The starting design was a 68-residue minibinder modelled against a DUF4258 domain-containing protein from Syntrophomonadaceae. Every structure and binding effect described here was computed, and none was measured.

Target sequence: MDILQVIRKLAADGEYEVTSHCLTEMDKDSISLDQIENTILYGNISKRNPKQERYTFKWKTIMCCIEMVRDGNVFYMTVITAGRERR

Starting design: MTYTVDLSGVRIYRKRRRGRDVYEVHFILTDDNGREERNLFVTPATKTLKEIIEYVLHIVKRYNERAQ

A model of the two together, with the target as the first chain:
């Protein structure tokens, strides 16, 4: 099974956690959980770090980074960073 | 660093997303210094209360494993 397919299924099903840091960033940039899910589902991978199991998605002006953790036969997805790109 | 959770403070909200129901589960982690961190997970609304609490405890365990 491709890890990207797993990540997108978890977002579509609504099965993930969000860190305190990411919640603070989402509050600052007015990003909703629905927008995080859209970013994972419809965005492009802009960065992949397989050693740390971290994947960054970008969609429109929103970015988020997720981390995958395996515990036995269960995958856990955590959104660790989110923000709006401004230049 | 050791994180704990007060299970009586766990809040569960049922919401509809993408044609299905999910639970948004909010809880607070407290570290050794008494600092509180808000946490959240989303899970399908097919989960039982037991499964939700087990997931909260799993998150606490993982935080403690990484707090070296």
């Amino acid at each position: 099974m491709d890890i990207l397919q797993v990540i997108r299924k978890l977002a579509a099903d609504g099965e993930y956690e969000v860190t305190s840091h990411c919640l603070t960033e989402m509050d600052k940039d007015s990003i909703s959980l629905d927008q995080i899910e859209n970013t994972i589902l419809y965005g492009n991978i802009s960065k992949r770090n397989p050693k740390q199991e971290r994947y960054t998605f970008k969609w429109k002006t929103i970015m988020c980074c997720i981390e995958m953790v395996r515990d036995g036969n269960v995958f856990y997805m955590t959104v660790i960073t989110a923000g709006r790109e401004r230049r | 660093m050791t994180y704990t959770v007060d299970l009586s403070g766990v809040r569960i909200y049922r919401k509809r997303r993408r044609g299905r129901d999910v639970y948004e589960v909010h809880f607070i982690l407290t570290d050794d210094n008494g600092r509180e961190e808000r946490n959240l997970f989303v899970t399908p609304a097919t989960k039982t209360l037991k499964e939700i609490i087990e997931y909260v405890l799993h998150i606490v365990k993982r935080y403690n494993e990484r707090a070296q």

The binder's third strand ran antiparallel to a target strand, with L40, V42 and T43 making backbone hydrogen bonds to the target's V18, Y16 and G14. On one side, binder R17 and R18 reached the target helix bearing L33, D34 and E37. On the other, the binder's helix lay across the target's E17, D71 and Y76.

## Candidate 1: V42I

The predicted effect of V42I was neutral. Isoleucine preserved valine's backbone pairing and its contacts with the target's G14 and Y16, and also reached L33. Both side chains are β-branched and suit a strand, which may explain the easy exchange. The starting design remained the best so far.

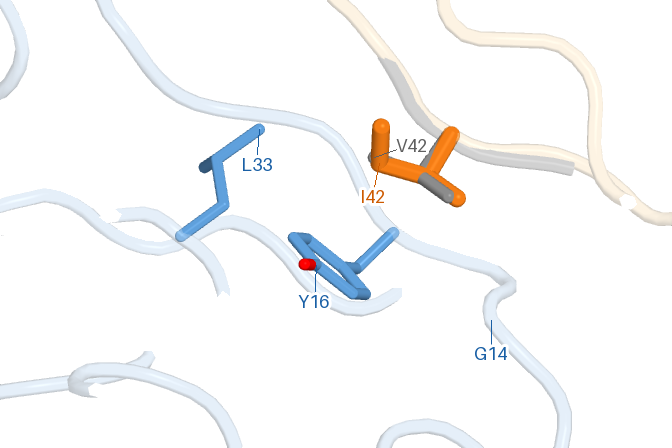
V42I beside target G14, Y16 and L33, with the old side chain gray, the new one orange and target residues blue. Here and below, any dashes link polar atoms that lie close in one sampled model; a bond that most other predictions lack is treated as absent in the text.

## Candidate 2: P44Q+H58Y

P44Q+H58Y performed about like the starting design in silico and was not kept. At the end of the third strand, proline had rested against the target's E15, whereas glutamine touched D13 and made a backbone hydrogen bond to E15. On the binder's helix, tyrosine retained histidine's hydrogen bond to target D71 and its contact with Y76, so it seems to have done much the same job.

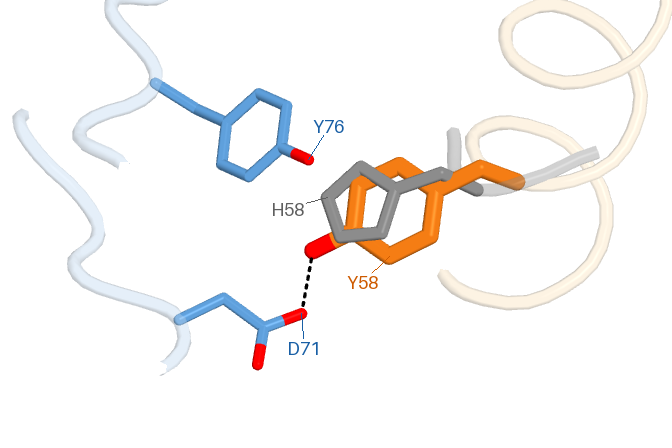
H58Y with target D71 and Y76.

## Candidate 3: L40W+T43Q

With L40W+T43Q, the predicted effect was strongly negative, and the pair was dropped. Leucine had nestled among the target's V18, L23 and L33. Tryptophan still met both leucines but lost side-chain contact with V18, while glutamine gave up threonine's hydrogen bond to target E15. The backbone pairing survived at both positions. An indole may be too bulky for this hydrophobic patch, but either mutation could have caused the decline.

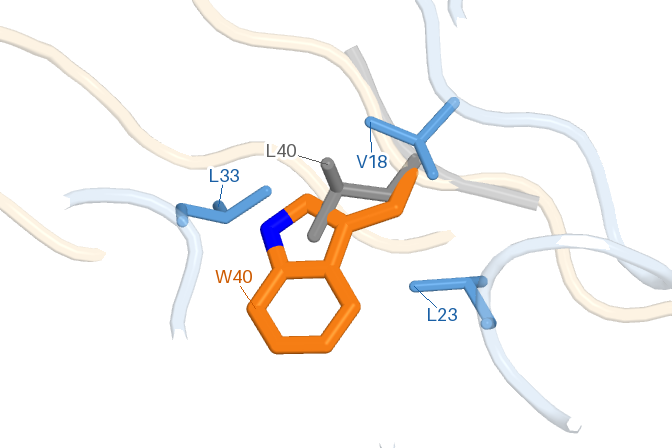
L40W among target V18, L23 and L33.

## Candidate 4: R38M

R38M had no appreciable predicted effect and was set aside. This third-strand arginine had formed a salt bridge with the target's D27, leaned against L23 and made a backbone hydrogen bond to S20. Methionine only grazed S20 and L23, although binder E37 picked up a hydrogen bond to S20. The salt bridge appeared dispensable, perhaps because water competes well for charges at the rim of an interface.

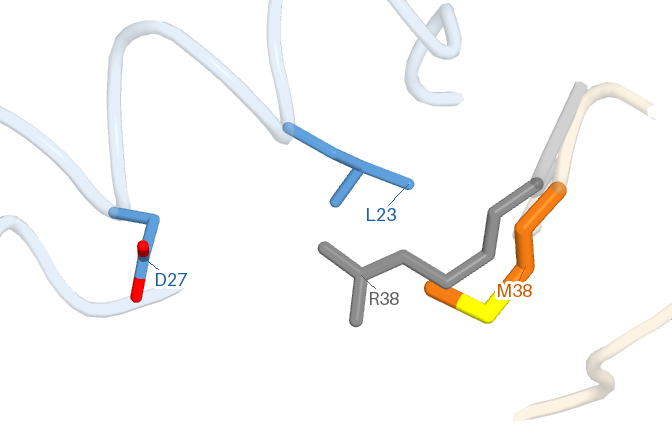
R38M near target L23 and D27.

## Candidate 5: K47Y

K47Y came out level with the starting design in silico. The loop lysine had scarcely reached the target's E15, while tyrosine lay against it and donated a hydrogen bond. Binder T43 lost its own bond to E15, however, so one partner may simply have replaced another. Lysine stayed.

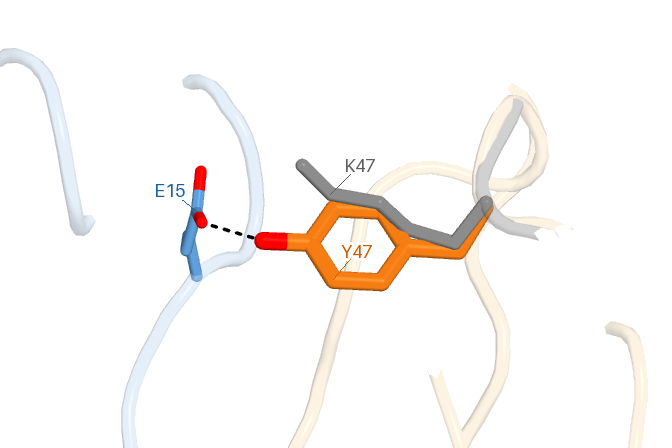
K47Y next to target E15.

## Candidate 6: F41D+P44V

F41D+P44V underperformed badly in silico and was discarded. Binder F41 had covered the target's E17, and P44 had touched E15. The variant could not be placed reliably on the target, so its contacts are unknown. Aspartate next to E17 would plausibly be repelled, and it is a poor strand former, but a contribution from P44V cannot be excluded.

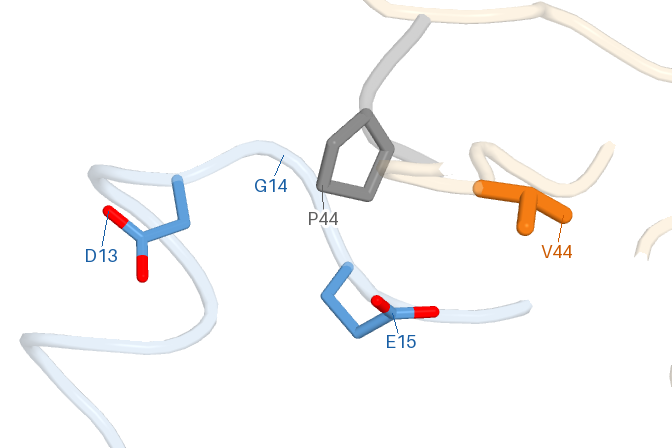
P44V near target D13, G14 and E15, with the variant laid onto the earlier design's pose.

## Candidate 7: P44N

For P44N, the predicted effect was negligible, and the mutation was not retained. Asparagine exchanged the proline ring's contact with target E15 for a backbone hydrogen bond, as glutamine had done. Proline was apparently not essential at this end of the strand.

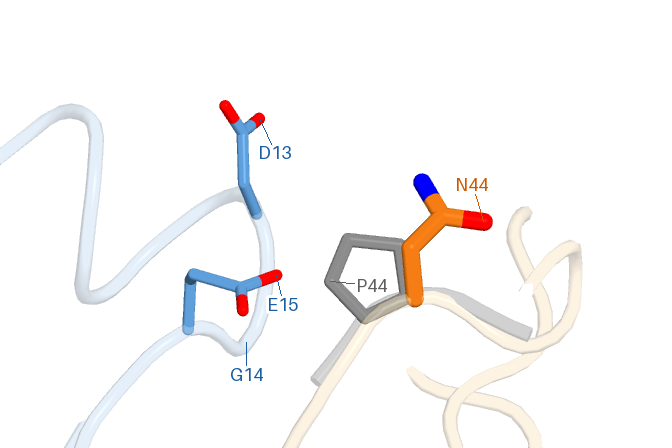
P44N beside target D13, G14 and E15.

## Candidate 8: E37D+R66S

E37D+R66S made little difference in silico, and neither mutation was kept. Aspartate, though shorter, touched the target's S20 just as the binder's glutamate had. Near the end of the binder's helix, neither arginine nor serine held a persistent contact with the target, so there seemed little to lose.

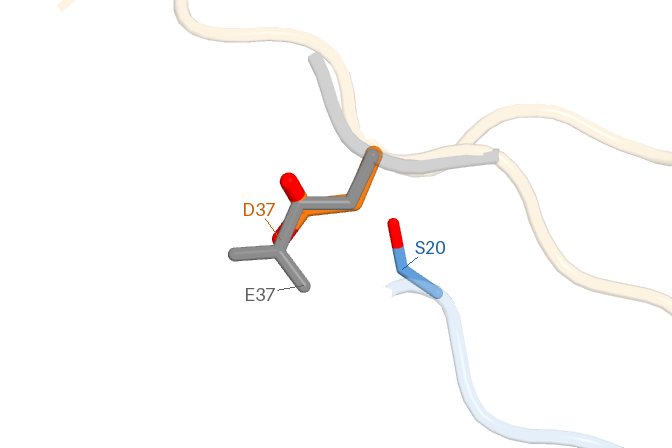
E37D against target S20.

## Candidate 9: V42I+K47N

The predicted effect of V42I+K47N was sharply negative, leaving the starting design in place. Isoleucine maintained the backbone pairing and the contacts with target G14 and Y16, though this time it did not reach L33. Asparagine lost lysine's faint contact with target E15. Since V42I alone was neutral, suspicion falls on K47N or the combination. Lost charge is an insufficient explanation, because tyrosine was tolerated here, and the contacts do not account for so large a drop.

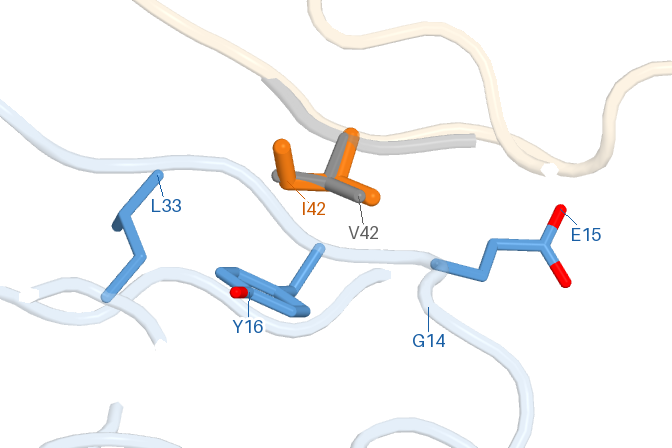
V42I with target G14, E15, Y16 and L33.

## Candidate 10: H58M

H58M neither outperformed nor underperformed the starting design in silico. Methionine stayed against the target's Y76 but gave up histidine's hydrogen bond and packing with D71. That bond therefore appeared optional, although the mutation offered no advantage and was left behind.

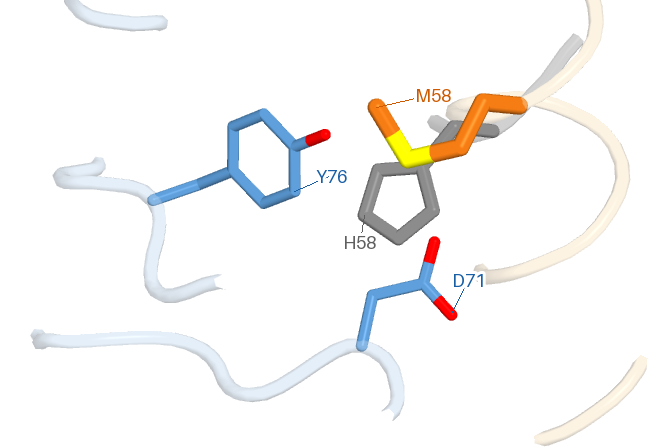
H58M near target D71 and Y76.

## Candidate 11: Y55H

Y55H outperformed the starting design in silico. On the binder's helix, tyrosine had lain against the target's Y76, whereas histidine formed a hydrogen bond to E17. A compact imidazole can donate to a carboxylate, and the gain plausibly came from giving a new partner to a glutamate already flanked by binder F41, I59 and R62. This became the best design so far, and subsequent candidates carried H55.

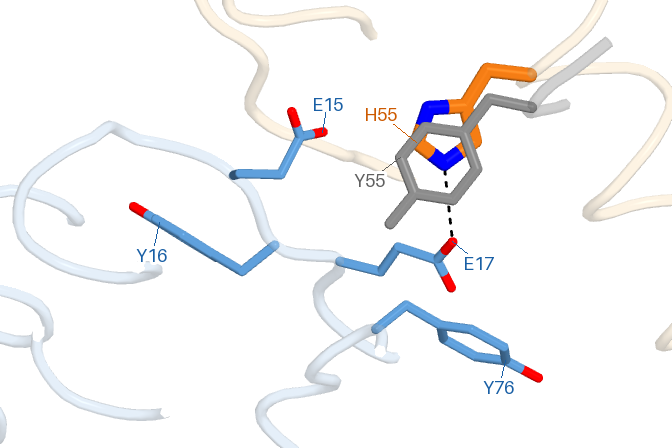
Y55H with target E15, Y16, E17 and Y76.

## Candidate 12: L40I

Against the Y55H design, the predicted effect of L40I was neutral. Isoleucine held the backbone pairing with target V18 and still touched L23, but its side chain lost contact with V18 and L33. A leucine-sized hydrophobic residue apparently sufficed without filling the whole patch. It also shows that losing the V18 contact need not be costly, so that loss alone is unlikely to explain candidate 3. Leucine was retained.

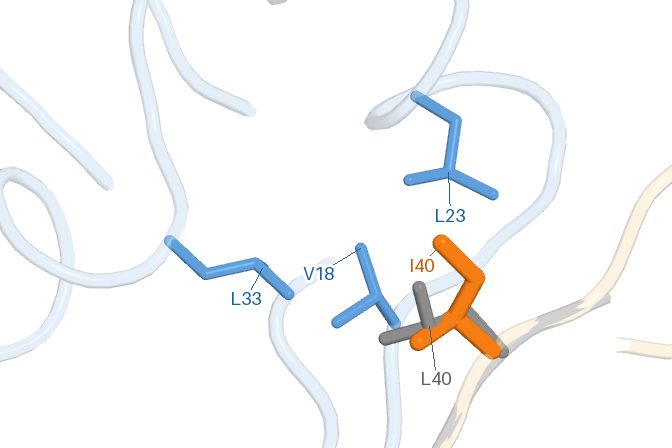
L40I among target V18, L23 and L33.

## Candidate 13: I59V

I59V roughly matched the best design so far in silico and was not adopted. Isoleucine on the binder's helix had pressed against the target's E17, which the shorter valine only brushed. Close packing here seemed to contribute little.

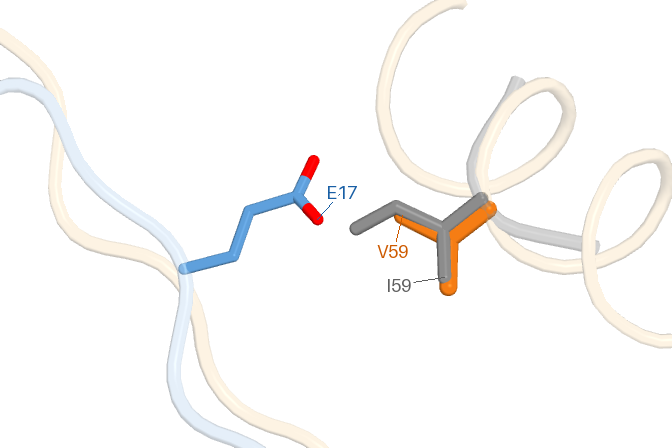
I59V beside target E17.

## Candidate 14: H58D

The computed performance was essentially unchanged by H58D. Histidine's hydrogen bond to target D71 gave way to one between aspartate and target Y76. An acid near D71 might seem unfavorable, but the tyrosine hydroxyl offered another partner, which may have compensated. Histidine remained.

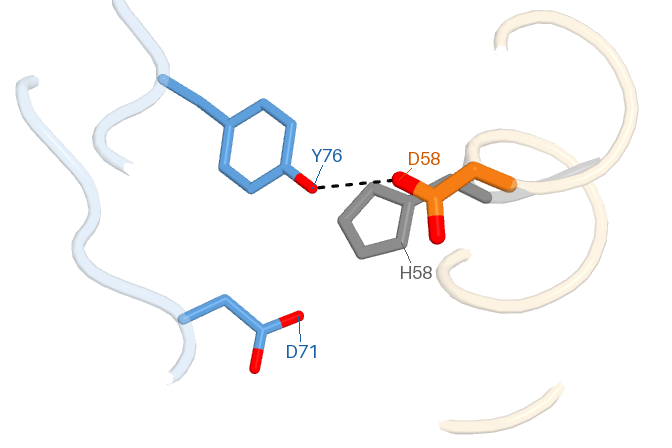
H58D with target D71 and Y76.

## Candidate 15: R18H+V22H

Together, R18H+V22H had a neutral predicted effect and were not taken further. The loop arginine had formed salt bridges with the target's D34 and E37 and a hydrogen bond to N38. Histidine lost these but hydrogen-bonded to E37 and stayed in contact with L41. On the second strand, valine had only skimmed target D13 and G14, while histidine settled against both and bonded to the backbone of A12 and D13. Gains at one site may have offset losses at the other.

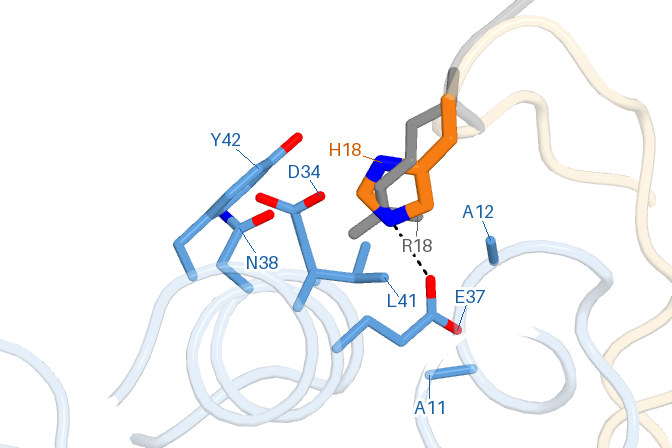
R18H near target D34, E37, N38 and L41.

## Candidate 16: R17L+N39L

R17L+N39L was on a par with the best design so far in silico, and the pair was not kept. On the first strand, leucine preserved arginine's contact with target L33 but lost the packing and salt bridge with E37. Position 39 remained marginal, its light touch shifting from target L23 to V18, T19 and S20. Binder R20 gained hydrogen bonds to the backbone of target A11 and A12, while binder R38 let go of S20 and L23, changes that perhaps cancelled out.

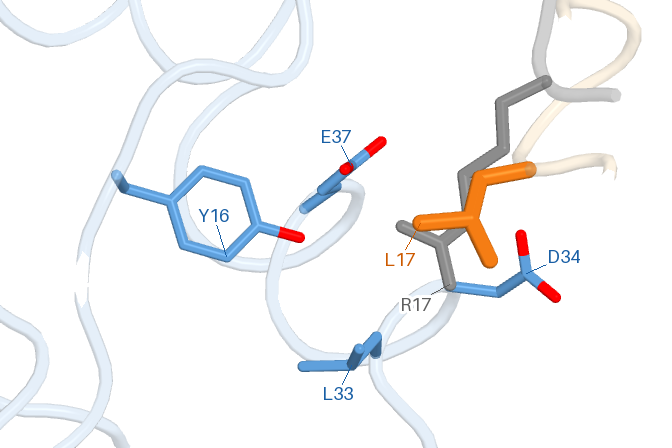
R17L with target Y16, L33, D34 and E37.

## Candidate 17: R17L+F41I

The predicted effect of R17L+F41I was positive, and both mutations were kept. Leucine again gave up the salt bridge with target E37, but now lay along L33, D34 and E37. Isoleucine only grazed target Y16 and E17, where phenylalanine had covered E17. Binder R18 traded its salt bridge with target D34 for packing and a backbone hydrogen bond, and binder R20 bonded to the backbone of target A11.

Leucine may fit the nonpolar parts of this target helix well, and β-branched isoleucine may steady the pairing strand. Still, R17L gave no gain alongside N39L, and F41I was never tried alone, so the credit belongs to the pair.

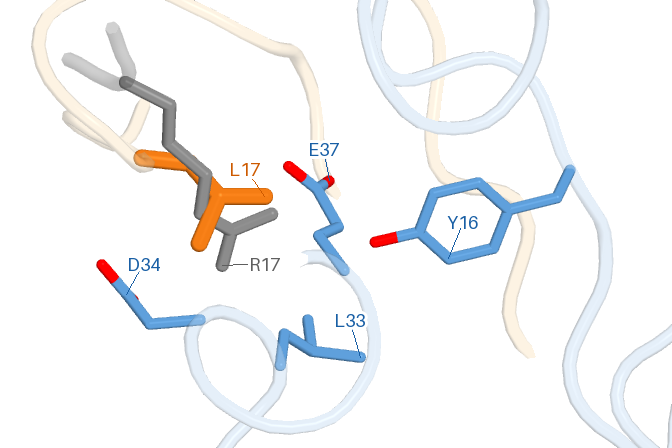
R17L against target L33, D34 and E37, with Y16 nearby.

## The final design

The best design overall combined R17L+F41I+Y55H and outperformed the start in silico by a wide margin.

Final sequence: MTYTVDLSGVRIYRKRLRGRDVYEVHFILTDDNGREERNLIVTPATKTLKEIIEHVLHIVKRYNERAQ

Its interface was modelled with confidence and retained the strand pairing. Binder H55 both hydrogen-bonded to target E17 and touched Y76, while binder K47, R62 and R66 formed salt bridges with target E15, E17 and E67, respectively.

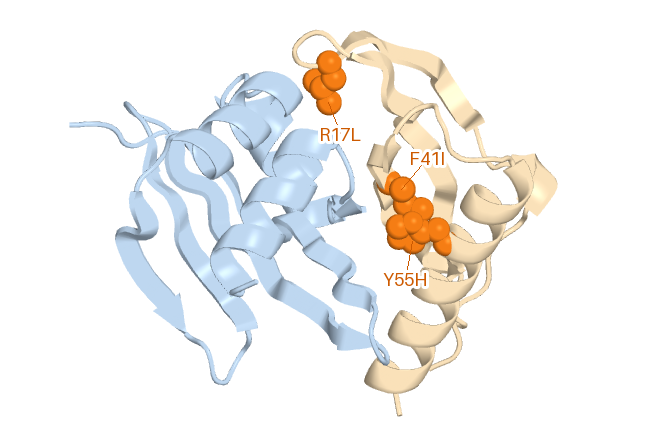
The whole final complex, with the target pale blue, the binder pale orange and side chains that differ from the start as orange spheres.

## What this target wants from a binder

The predictions favored a binder strand paired with the target's G14, Y16 and V18, carrying medium-sized aliphatic side chains: leucine or isoleucine at 40 for the V18, L23 and L33 patch, and valine or isoleucine at 42. Around target E17, they favored a hydrogen-bonding histidine at binder position 55, the only improvement traced to a single mutation, with R62 supplying a countercharge throughout. Leucine at binder position 17, against the target's L33 helix, was favored together with isoleucine at 41.

Binder positions 38, 44, 58 and 59 tolerated substitution, and adding a hydrogen bond at the rim seldom helped by itself. The combinations to avoid, on these predictions, were L40W+T43Q, F41D+P44V and V42I+K47N. They suggest caution with bulk at 40, an acid facing target E17 and asparagine at 47, although none of those mutations was tested alone.